# Fitting a minibinder to a Sushi domain-containing protein

The target is a mammalian Sushi domain-containing protein. The site considered here comprises beta strands, adjoining loops and a short helical stretch.

Target sequence: MLLLLLAPLFLRPPGAGGAQTPNATSEGCQIIHPPWEGGIRYRGLTRDQVKAINFLPVDYEIEYVCRGEREVVGPKVRKCLANGSWTDMDTPSRCVRICSKSYLTLENGKVFLTGGDLPALDGARVDFRCDPDFHLVGSSRTICSQGQWSTPKPHCQGTLPSETQASALPGLLRHGQ

Starting minibinder, 66 residues: MKKVKYNGIDIEVDENNYYYIIGLNILEIPVKLSDGKEEKIEFDLNDPEQRKQAEELLKKIKEAPQ

Structure prediction before any mutation:
């Protein structure tokens, strides 16, 4: 019994020790429900084993995963504690839709979070501004909704006369004086 | 590690190293490809065809020689 606390045998592959038993009488943590549009990853357990288990042993770790175009907000991993509770349960773990993080950078410009809690989450609002000597082409603001930005990503275009009209030269200099 | 052919591709797999994702009903099996690249084979067990394919692969892995 004491050896189970020092060696989390239920986290080991089958055959890790001769003391593997069904945990019907062991202290541990109850299986918890997965988040909406997500799941909980169990290492080394089959579907049928997970359905048959009421408790997981102390020190067992679980990991939240999200469906498709979502990320976990809150703790991604929880560990079973000796008191029968999972770590950090006062903070919920949930799956939220995200928008493309490529919008969070702007060549020759800057991106600012102007609404919402975190960039690229549903409801986020970002503003685009160009560096000096550049002008914004496209929308200056976009909103993340259900995994998509409401407007196409803008770009910053140079305002120097010799460069803005003649985009034919990829090099540093134009000749022709 | 066992060598198994899956969908015409040679893979190396540890028959004891797999994950089940409750809530999504997905089985994940880590594999190593012939070039040494590590990938995962995922089966959506809500799909009857993928469930059948998962069962066939697990049986193949169990029966494969070391």
């Amino acid at each position: 019994m004491l050896l189970l606390l020092l060696a989390p045998l239920f986290l080991r592959p089958p055959g890790a020790g001769g003391a593997q038993t069904p945990n019907a009488t062991s202290e541990g943590c109850q299986i918890i429900h997965p988040p909406w549009e997500g799941g909980i990853r169990y290492r080394g357990l089959t579907r049928d084993q997970v359905k048959a288990i009421n408790f997981l042993p102390v020190d067992y770790e679980i990991e939240y995963v999200c469906r498709g175009e979502r990320e976990v907000v809150g703790p991604k991993v929880r560990k079973c504690l000796a008191n029968g509770s999972w770590t950090d349960m006062d903070t919920p773990s949930r799956c939220v839709r995200i928008c493309s993080k490529s919008y969070l950078t702007l060549e020759n410009g800057k991106v600012f979070l102007t609404g919402g809690d975190l960039p690229a989450l549903d409801g986020a609002r970002v503003d685009f501004r160009c560096d000096p000597d550049f002008h914004l082409v496209g929308s200056s603001r976009t909103i993340c909704s259900q995994g998509q930005w409401s407007t196409p990503k803008p770009h910053c275009q140079g305002t120097l006369p010799s460069e803005t009209q003649a985009s034919a030269l990829p090099g540093l200099l134009r000749h022709g004086q | 590690m066992k060598k198994v052919k899956y969908n015409g591709i040679d893979i190396e797999v540890d028959e004891n190293n797999y994950y089940y994702i409750i809530g999504l009903n997905i089985l994940e099996i880590p594999v190593k490809l012939s070039d040494g690249k590590e990938e995962k084979i995922e089966f959506d067990l809500n799909d009857p065809e993928q469930r059948k394919q998962a069962e066939e692969l697990l049986k193949k892995i169990k029966e494969a020689p070391q």

All structures and binding outcomes here are computed estimates, untested by experiment. Each variant makes one replacement in the working design, the best binder so far, and is compared with it.

## 1. Isoleucine 21 to tyrosine

Problem: Might the isoleucine 21 to tyrosine variant be expected to bind more poorly?

Solution: Yes, poorer binding is expected. The replacement puts a larger, aromatic side chain on the binder's third strand. Neither design can be placed reliably on the target, so contacts offer no explanation. Ile21 stays.

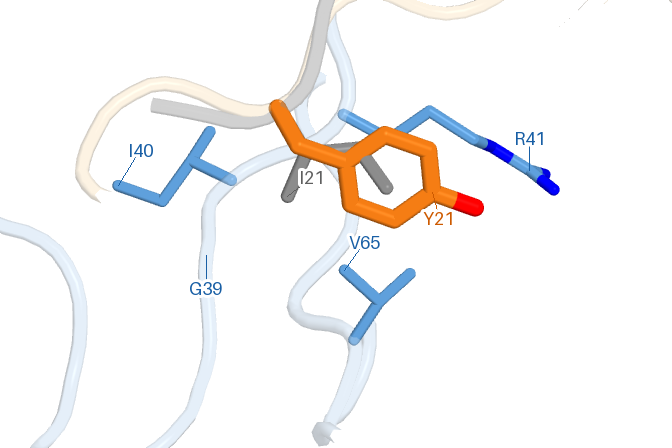
Isoleucine 21 (gray) to tyrosine (orange), with target Gly39, Ile40, Arg41 and Val65 in blue. Throughout, dashed lines are the polar contacts of just the one model drawn; a bond that most other predictions lack is treated as absent in the text.

## 2. Tyrosine 18 to glutamine

Problem: Does predicted binding rise after changing tyrosine 18 to glutamine?

Solution: No, it stays roughly flat. With either residue in this binder loop, the docking remains uncertain, so the comparison says little about the position. Tyr18 is retained.

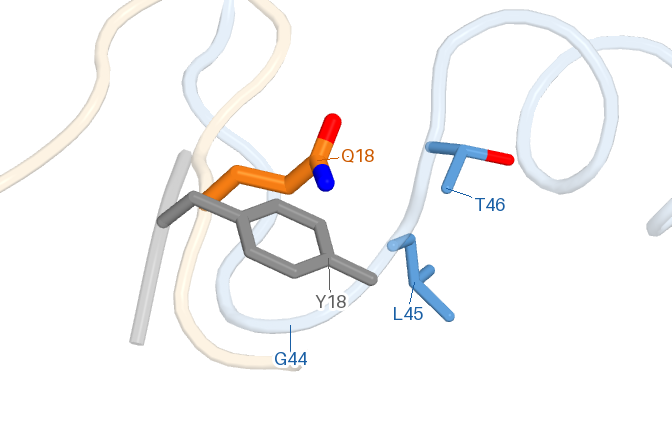
Tyrosine 18 to glutamine, with target Gly44, Leu45 and Thr46.

## 3. Arginine 51 to alanine

Problem: Does arginine 51 to alanine sacrifice modeled binding strength?

Solution: No, modeled strength improves, and this variant becomes the working design. The binder now adopts a well-defined position, although Ala51, in its first helix, makes no consistent target contact. The site carries several arginines, so removing a positive charge may ease repulsion.

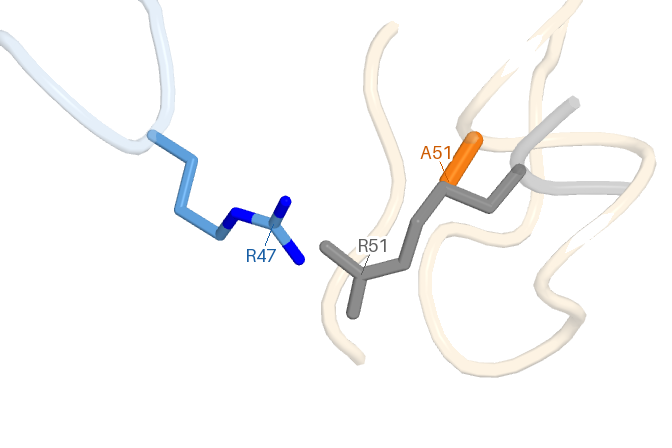
Arginine 51 to alanine, with target Arg47.

## 4. Tyrosine 20 to aspartate

Problem: Should we expect poorer binding from tyrosine 20 to aspartate?

Solution: Yes, the prediction worsens. On the binder's third strand, Tyr20 forms a backbone hydrogen bond with target Tyr42 and rests against Thr46, Arg47 and Val50. The variant has no reliable placement, suggesting that a short, charged side chain cannot replace the ring's packing, even near an arginine.

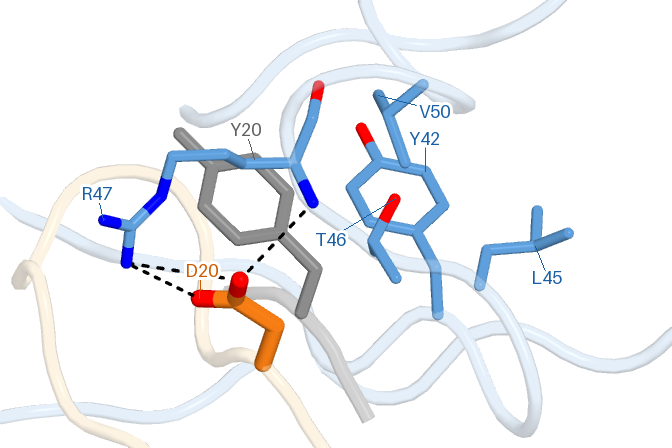
Tyrosine 20 to aspartate, with target Tyr42, Thr46, Arg47 and Val50.

## 5. Tyrosine 19 to phenylalanine

Problem: Does computed binding rise with tyrosine 19 to phenylalanine?

Solution: No, it is about level, and Tyr19 stays. Either ring at this strand position lies against target Arg41 and Arg43, so the hydroxyl seems dispensable. Contact with target Tyr42 disappears, as does binder Asn17's hydrogen bond to target Arg43, without evident cost.

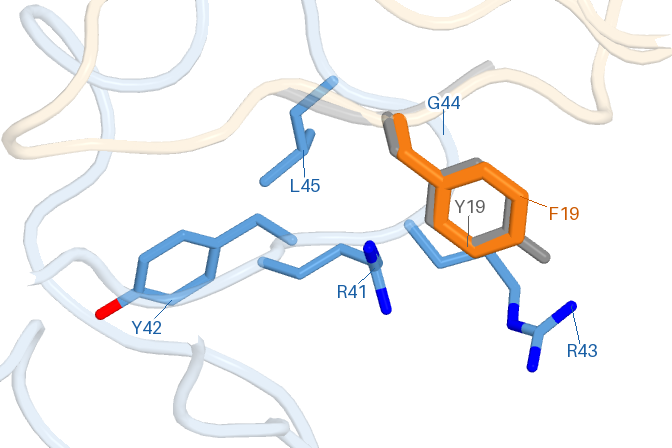
Tyrosine 19 to phenylalanine, with target Arg41, Tyr42 and Arg43.

## 6. Tyrosine 18 to arginine

Problem: Does tyrosine 18 to arginine sacrifice predicted strength?

Solution: Yes, predicted strength drops. Binder Tyr18 touches target Gly44, Leu45 and Thr46, with a backbone hydrogen bond to Gly44. Arginine leaves the docking uncertain, perhaps because it trades a flat ring for a flexible, positive side chain beside an already positive surface.

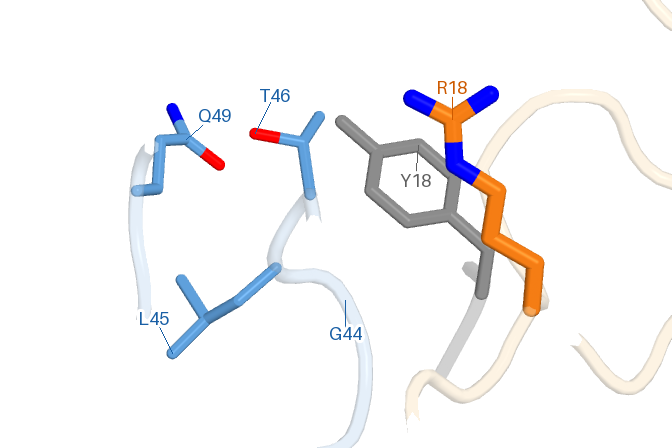
Tyrosine 18 to arginine, with target Gly44, Leu45 and Thr46.

## 7. Tyrosine 18 to alanine

Problem: Might tyrosine 18 to alanine be expected to weaken binding?

Solution: Yes, weaker binding is expected, and no dependable complex emerges. Alanine has the backbone groups to bond with target Gly44, but its methyl group probably covers too little of that loop. Added charge is apparently not the only hazard here.

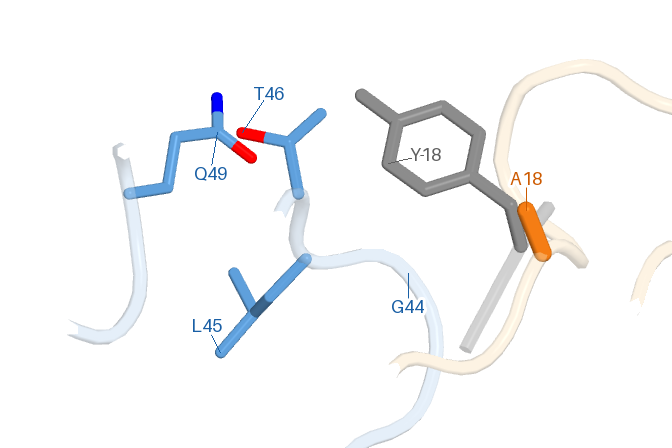
Tyrosine 18 to alanine, with target Gly44, Leu45 and Thr46.

## 8. Leucine 24 to asparagine

Problem: Does modeled binding rise after leucine 24 to asparagine?

Solution: No, it falls. Leu24 reaches from a binder loop to target Gly38 and Arg67, whereas the variant finds no clear position. Asparagine is similar in size but polar, which suggests that this contact depends on a nonpolar surface.

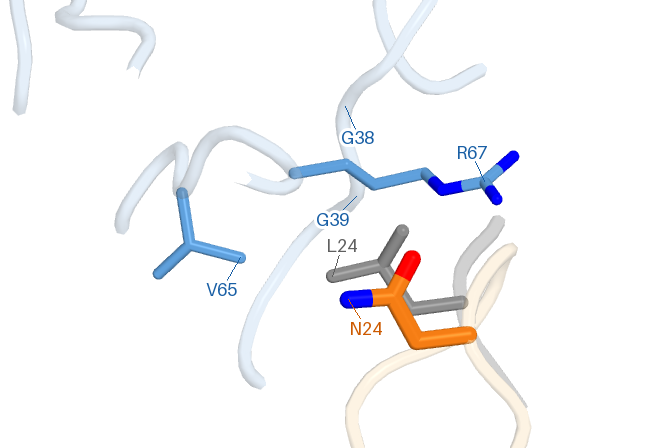
Leucine 24 to asparagine, with target Gly38, Val65 and Arg67.

## 9. Leucine 45 to lysine

Problem: Does leucine 45 to lysine cost computed binding strength?

Solution: Yes, computed strength declines. The binder's Leu45, in a loop, leans on target Arg47. Lysine would bring a positive charge close to that arginine, and repulsion could explain why the complex is no longer modeled reliably.

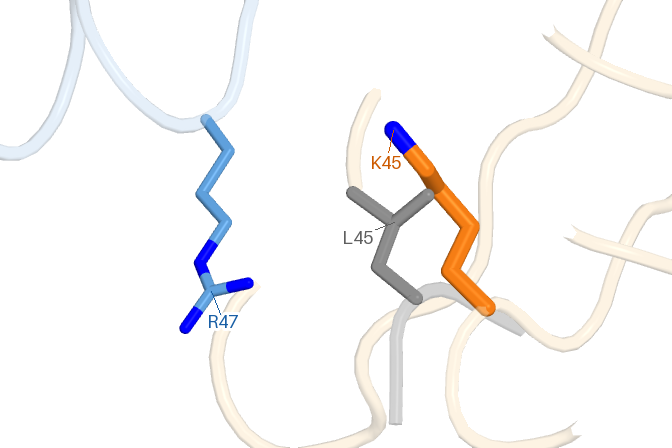
Binder leucine 45 to lysine, with target Arg47.

## 10. Tyrosine 18 to phenylalanine

Problem: Would the tyrosine 18 to phenylalanine variant be expected to bind less well?

Solution: No, predicted binding is similar, and Tyr18 stays. Phenylalanine keeps the backbone hydrogen bond to target Gly44 but loses the packing along that loop. Since arginine and alanine fare worse in the same working design, a ring may help position the backbone. Glutamine's neutral result comes from a design whose docking is already uncertain.

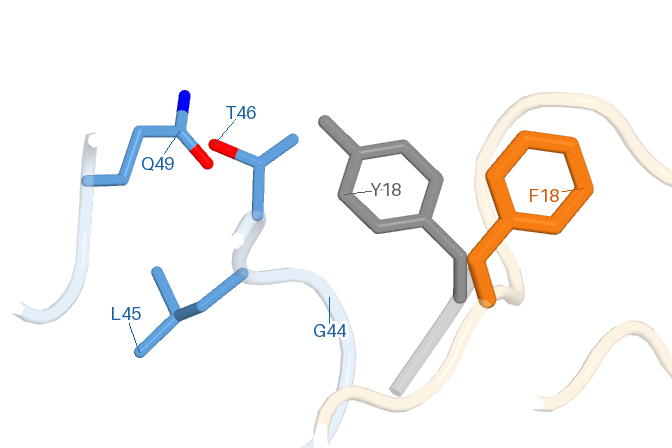
Tyrosine 18 to phenylalanine, with target Gly44, Leu45 and Thr46.

## 11. Tyrosine 20 to proline

Problem: Does tyrosine 20 to proline raise predicted binding?

Solution: No, it lowers it, and the binder's placement becomes doubtful. Like aspartate, proline removes the ring lying against target Thr46, Arg47 and Val50. It also restricts the backbone and lacks an amide hydrogen, which probably disturbs strand pairing with target Tyr42.

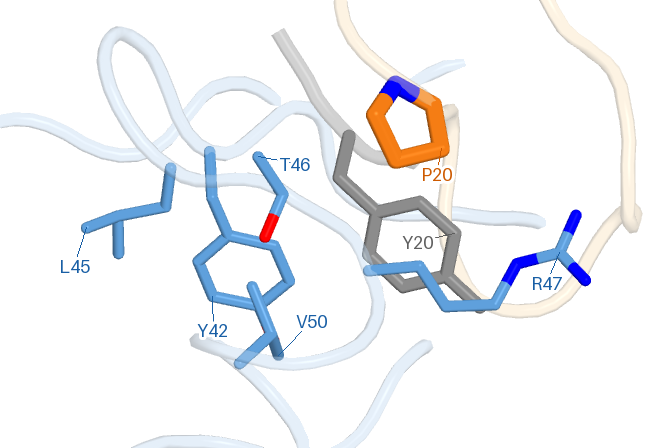
Tyrosine 20 to proline, with target Tyr42, Thr46, Arg47 and Val50.

## 12. Leucine 45 to glutamate

Problem: Does leucine 45 to glutamate sacrifice modeled strength?

Solution: No, modeled strength improves, and Glu45 joins Ala51 in the working design. Glutamate maintains contact with target Arg47, while binder Tyr18 gains a hydrogen bond to the backbone of target Gly44. Given lysine's opposite result, charge attraction is a plausible cause, although this model shows no salt bridge from Glu45.

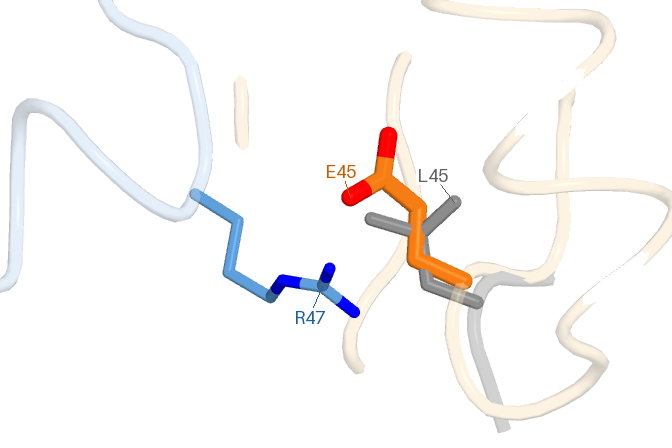
Binder leucine 45 to glutamate, with target Arg47.

## 13. Isoleucine 21 to phenylalanine

Problem: Might isoleucine 21 to phenylalanine be expected to impair binding?

Solution: Yes, far poorer binding is expected. Binder Ile21 nestles among target Gly39, Arg41 and Val65, while the variant cannot be docked with confidence. Tyrosine also does worse here, so the space seems to suit a compact, branched side chain better than a ring.

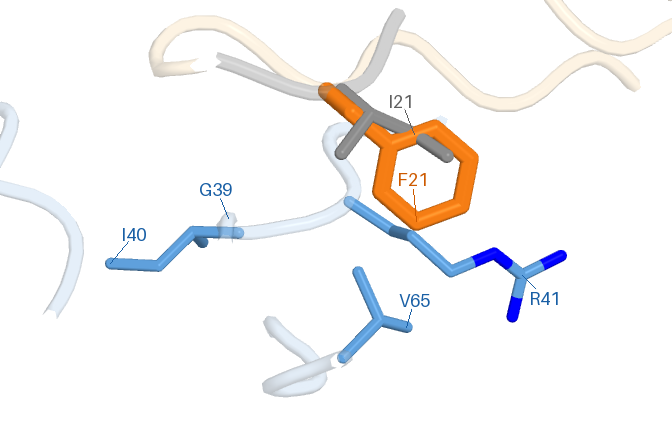
Isoleucine 21 to phenylalanine, overlaid on the working design's pose, with target Gly39, Arg41 and Val65.

## 14. Tyrosine 19 to glutamate

Problem: Does computed binding increase after tyrosine 19 to glutamate?

Solution: No, it stays about the same, so Tyr19 remains. Glutamate forms salt bridges with target Arg41 and Arg43, and binder Leu24 gains contact with target Val65. However, position 19 no longer touches target Tyr42, and binder Tyr18 loses its added hydrogen bond and its packing against target Gly44 and Leu45. The gains and losses may cancel.

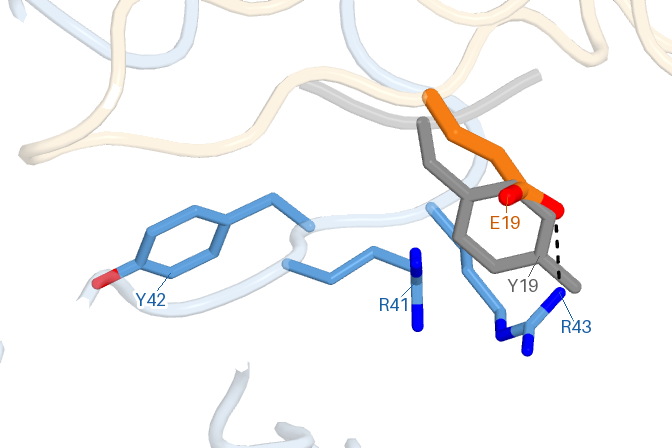
Tyrosine 19 to glutamate, with target Arg41, Tyr42 and Arg43.

## 15. Asparagine 17 to glutamine

Problem: Does asparagine 17 to glutamine give up predicted strength?

Solution: Yes, the predicted loss is large. Binder loop residue Asn17 hydrogen-bonds to target Arg43, but glutamine, one methylene longer, finds no lasting partner. Binder Tyr18 also loses packing and a hydrogen bond at target Gly44, and binder Tyr20 parts from target Thr46. Because variant 5 loses the Asn17 bond harmlessly, this wider disturbance may be the cause.

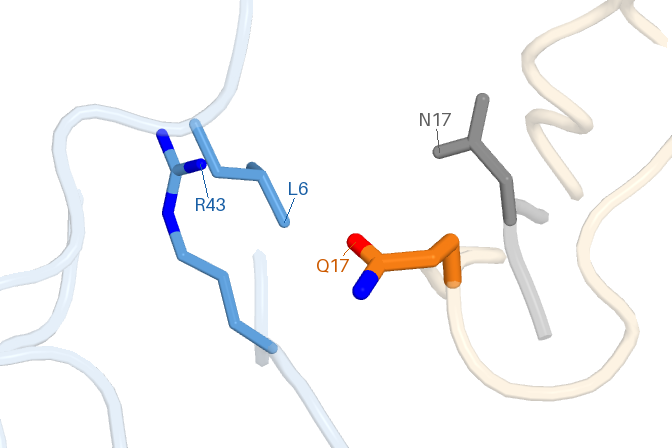
Asparagine 17 to glutamine, with target Leu6 and Arg43.

## 16. Leucine 24 to alanine

Problem: Should we expect the leucine 24 to alanine variant to bind more poorly?

Solution: Yes, the prediction is much worse, with no trustworthy placement. Alanine is nonpolar but probably too short to reach target Gly38 and Arg67 as leucine does. Together with the asparagine result, this suggests that both size and hydrophobicity matter.

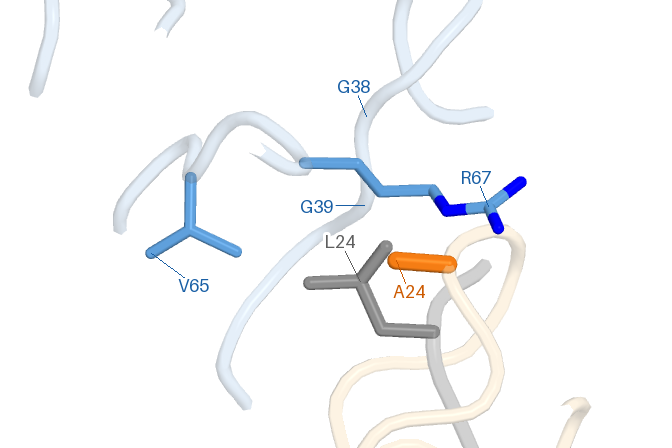
Leucine 24 to alanine, with target Gly38, Val65 and Arg67.

## 17. Isoleucine 22 to glutamine

Problem: Does modeled binding rise after isoleucine 22 to glutamine?

Solution: Yes, it rises greatly, and Gln22 enters the working design. On the binder's third strand, both residues touch target Pro34 and Tyr42 and pair with the backbone of target Ile40. Glutamine gives up contact with target Val50 but adds a hydrogen bond to Tyr42, which may account for the gain. Binder Lys40 also no longer sits close to target Arg41, possibly easing repulsion.

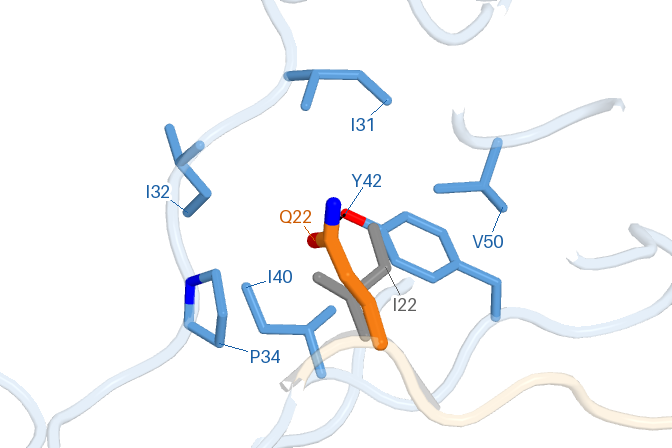
Isoleucine 22 to glutamine, with target Pro34, Ile40, Tyr42 and Val50.

## What this target wants from a binder

The best design combines arginine 51 to alanine, leucine 45 to glutamate and isoleucine 22 to glutamine. It has a confidently modeled interface and is predicted to bind far better than the start.

Final sequence: MKKVKYNGIDIEVDENNYYYIQGLNILEIPVKLSDGKEEKIEFDENDPEQAKQAEELLKKIKEAPQ

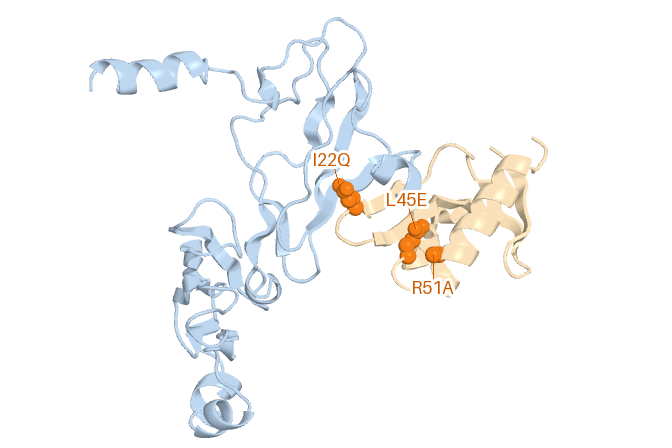
The final complex, with the target pale blue, the binder pale orange and the replaced side chains as orange spheres.

The predictions favor an interface built on binder residues 17 to 24, with backbone hydrogen bonds from positions 18, 20 and 22 to target Gly44, Tyr42 and Ile40. Along this stretch they favor asparagine at 17, an aromatic ring at 18, tyrosine at 20, compact isoleucine at 21, hydrogen-bonding glutamine at 22 and hydrophobic leucine at 24. Position 19 accepts either a ring or glutamate.

They also favor complementing the target's arginines: in the final model, binder Glu28 forms a salt bridge with target Arg41, and binder Glu45 makes a salt bridge and a backbone hydrogen bond with target Arg47. They disfavor positive charge at binder positions 18, 45 and 51, a longer amide at 17, alanine at 18, aspartate or proline at 20, rings at 21, and small or polar side chains at 24.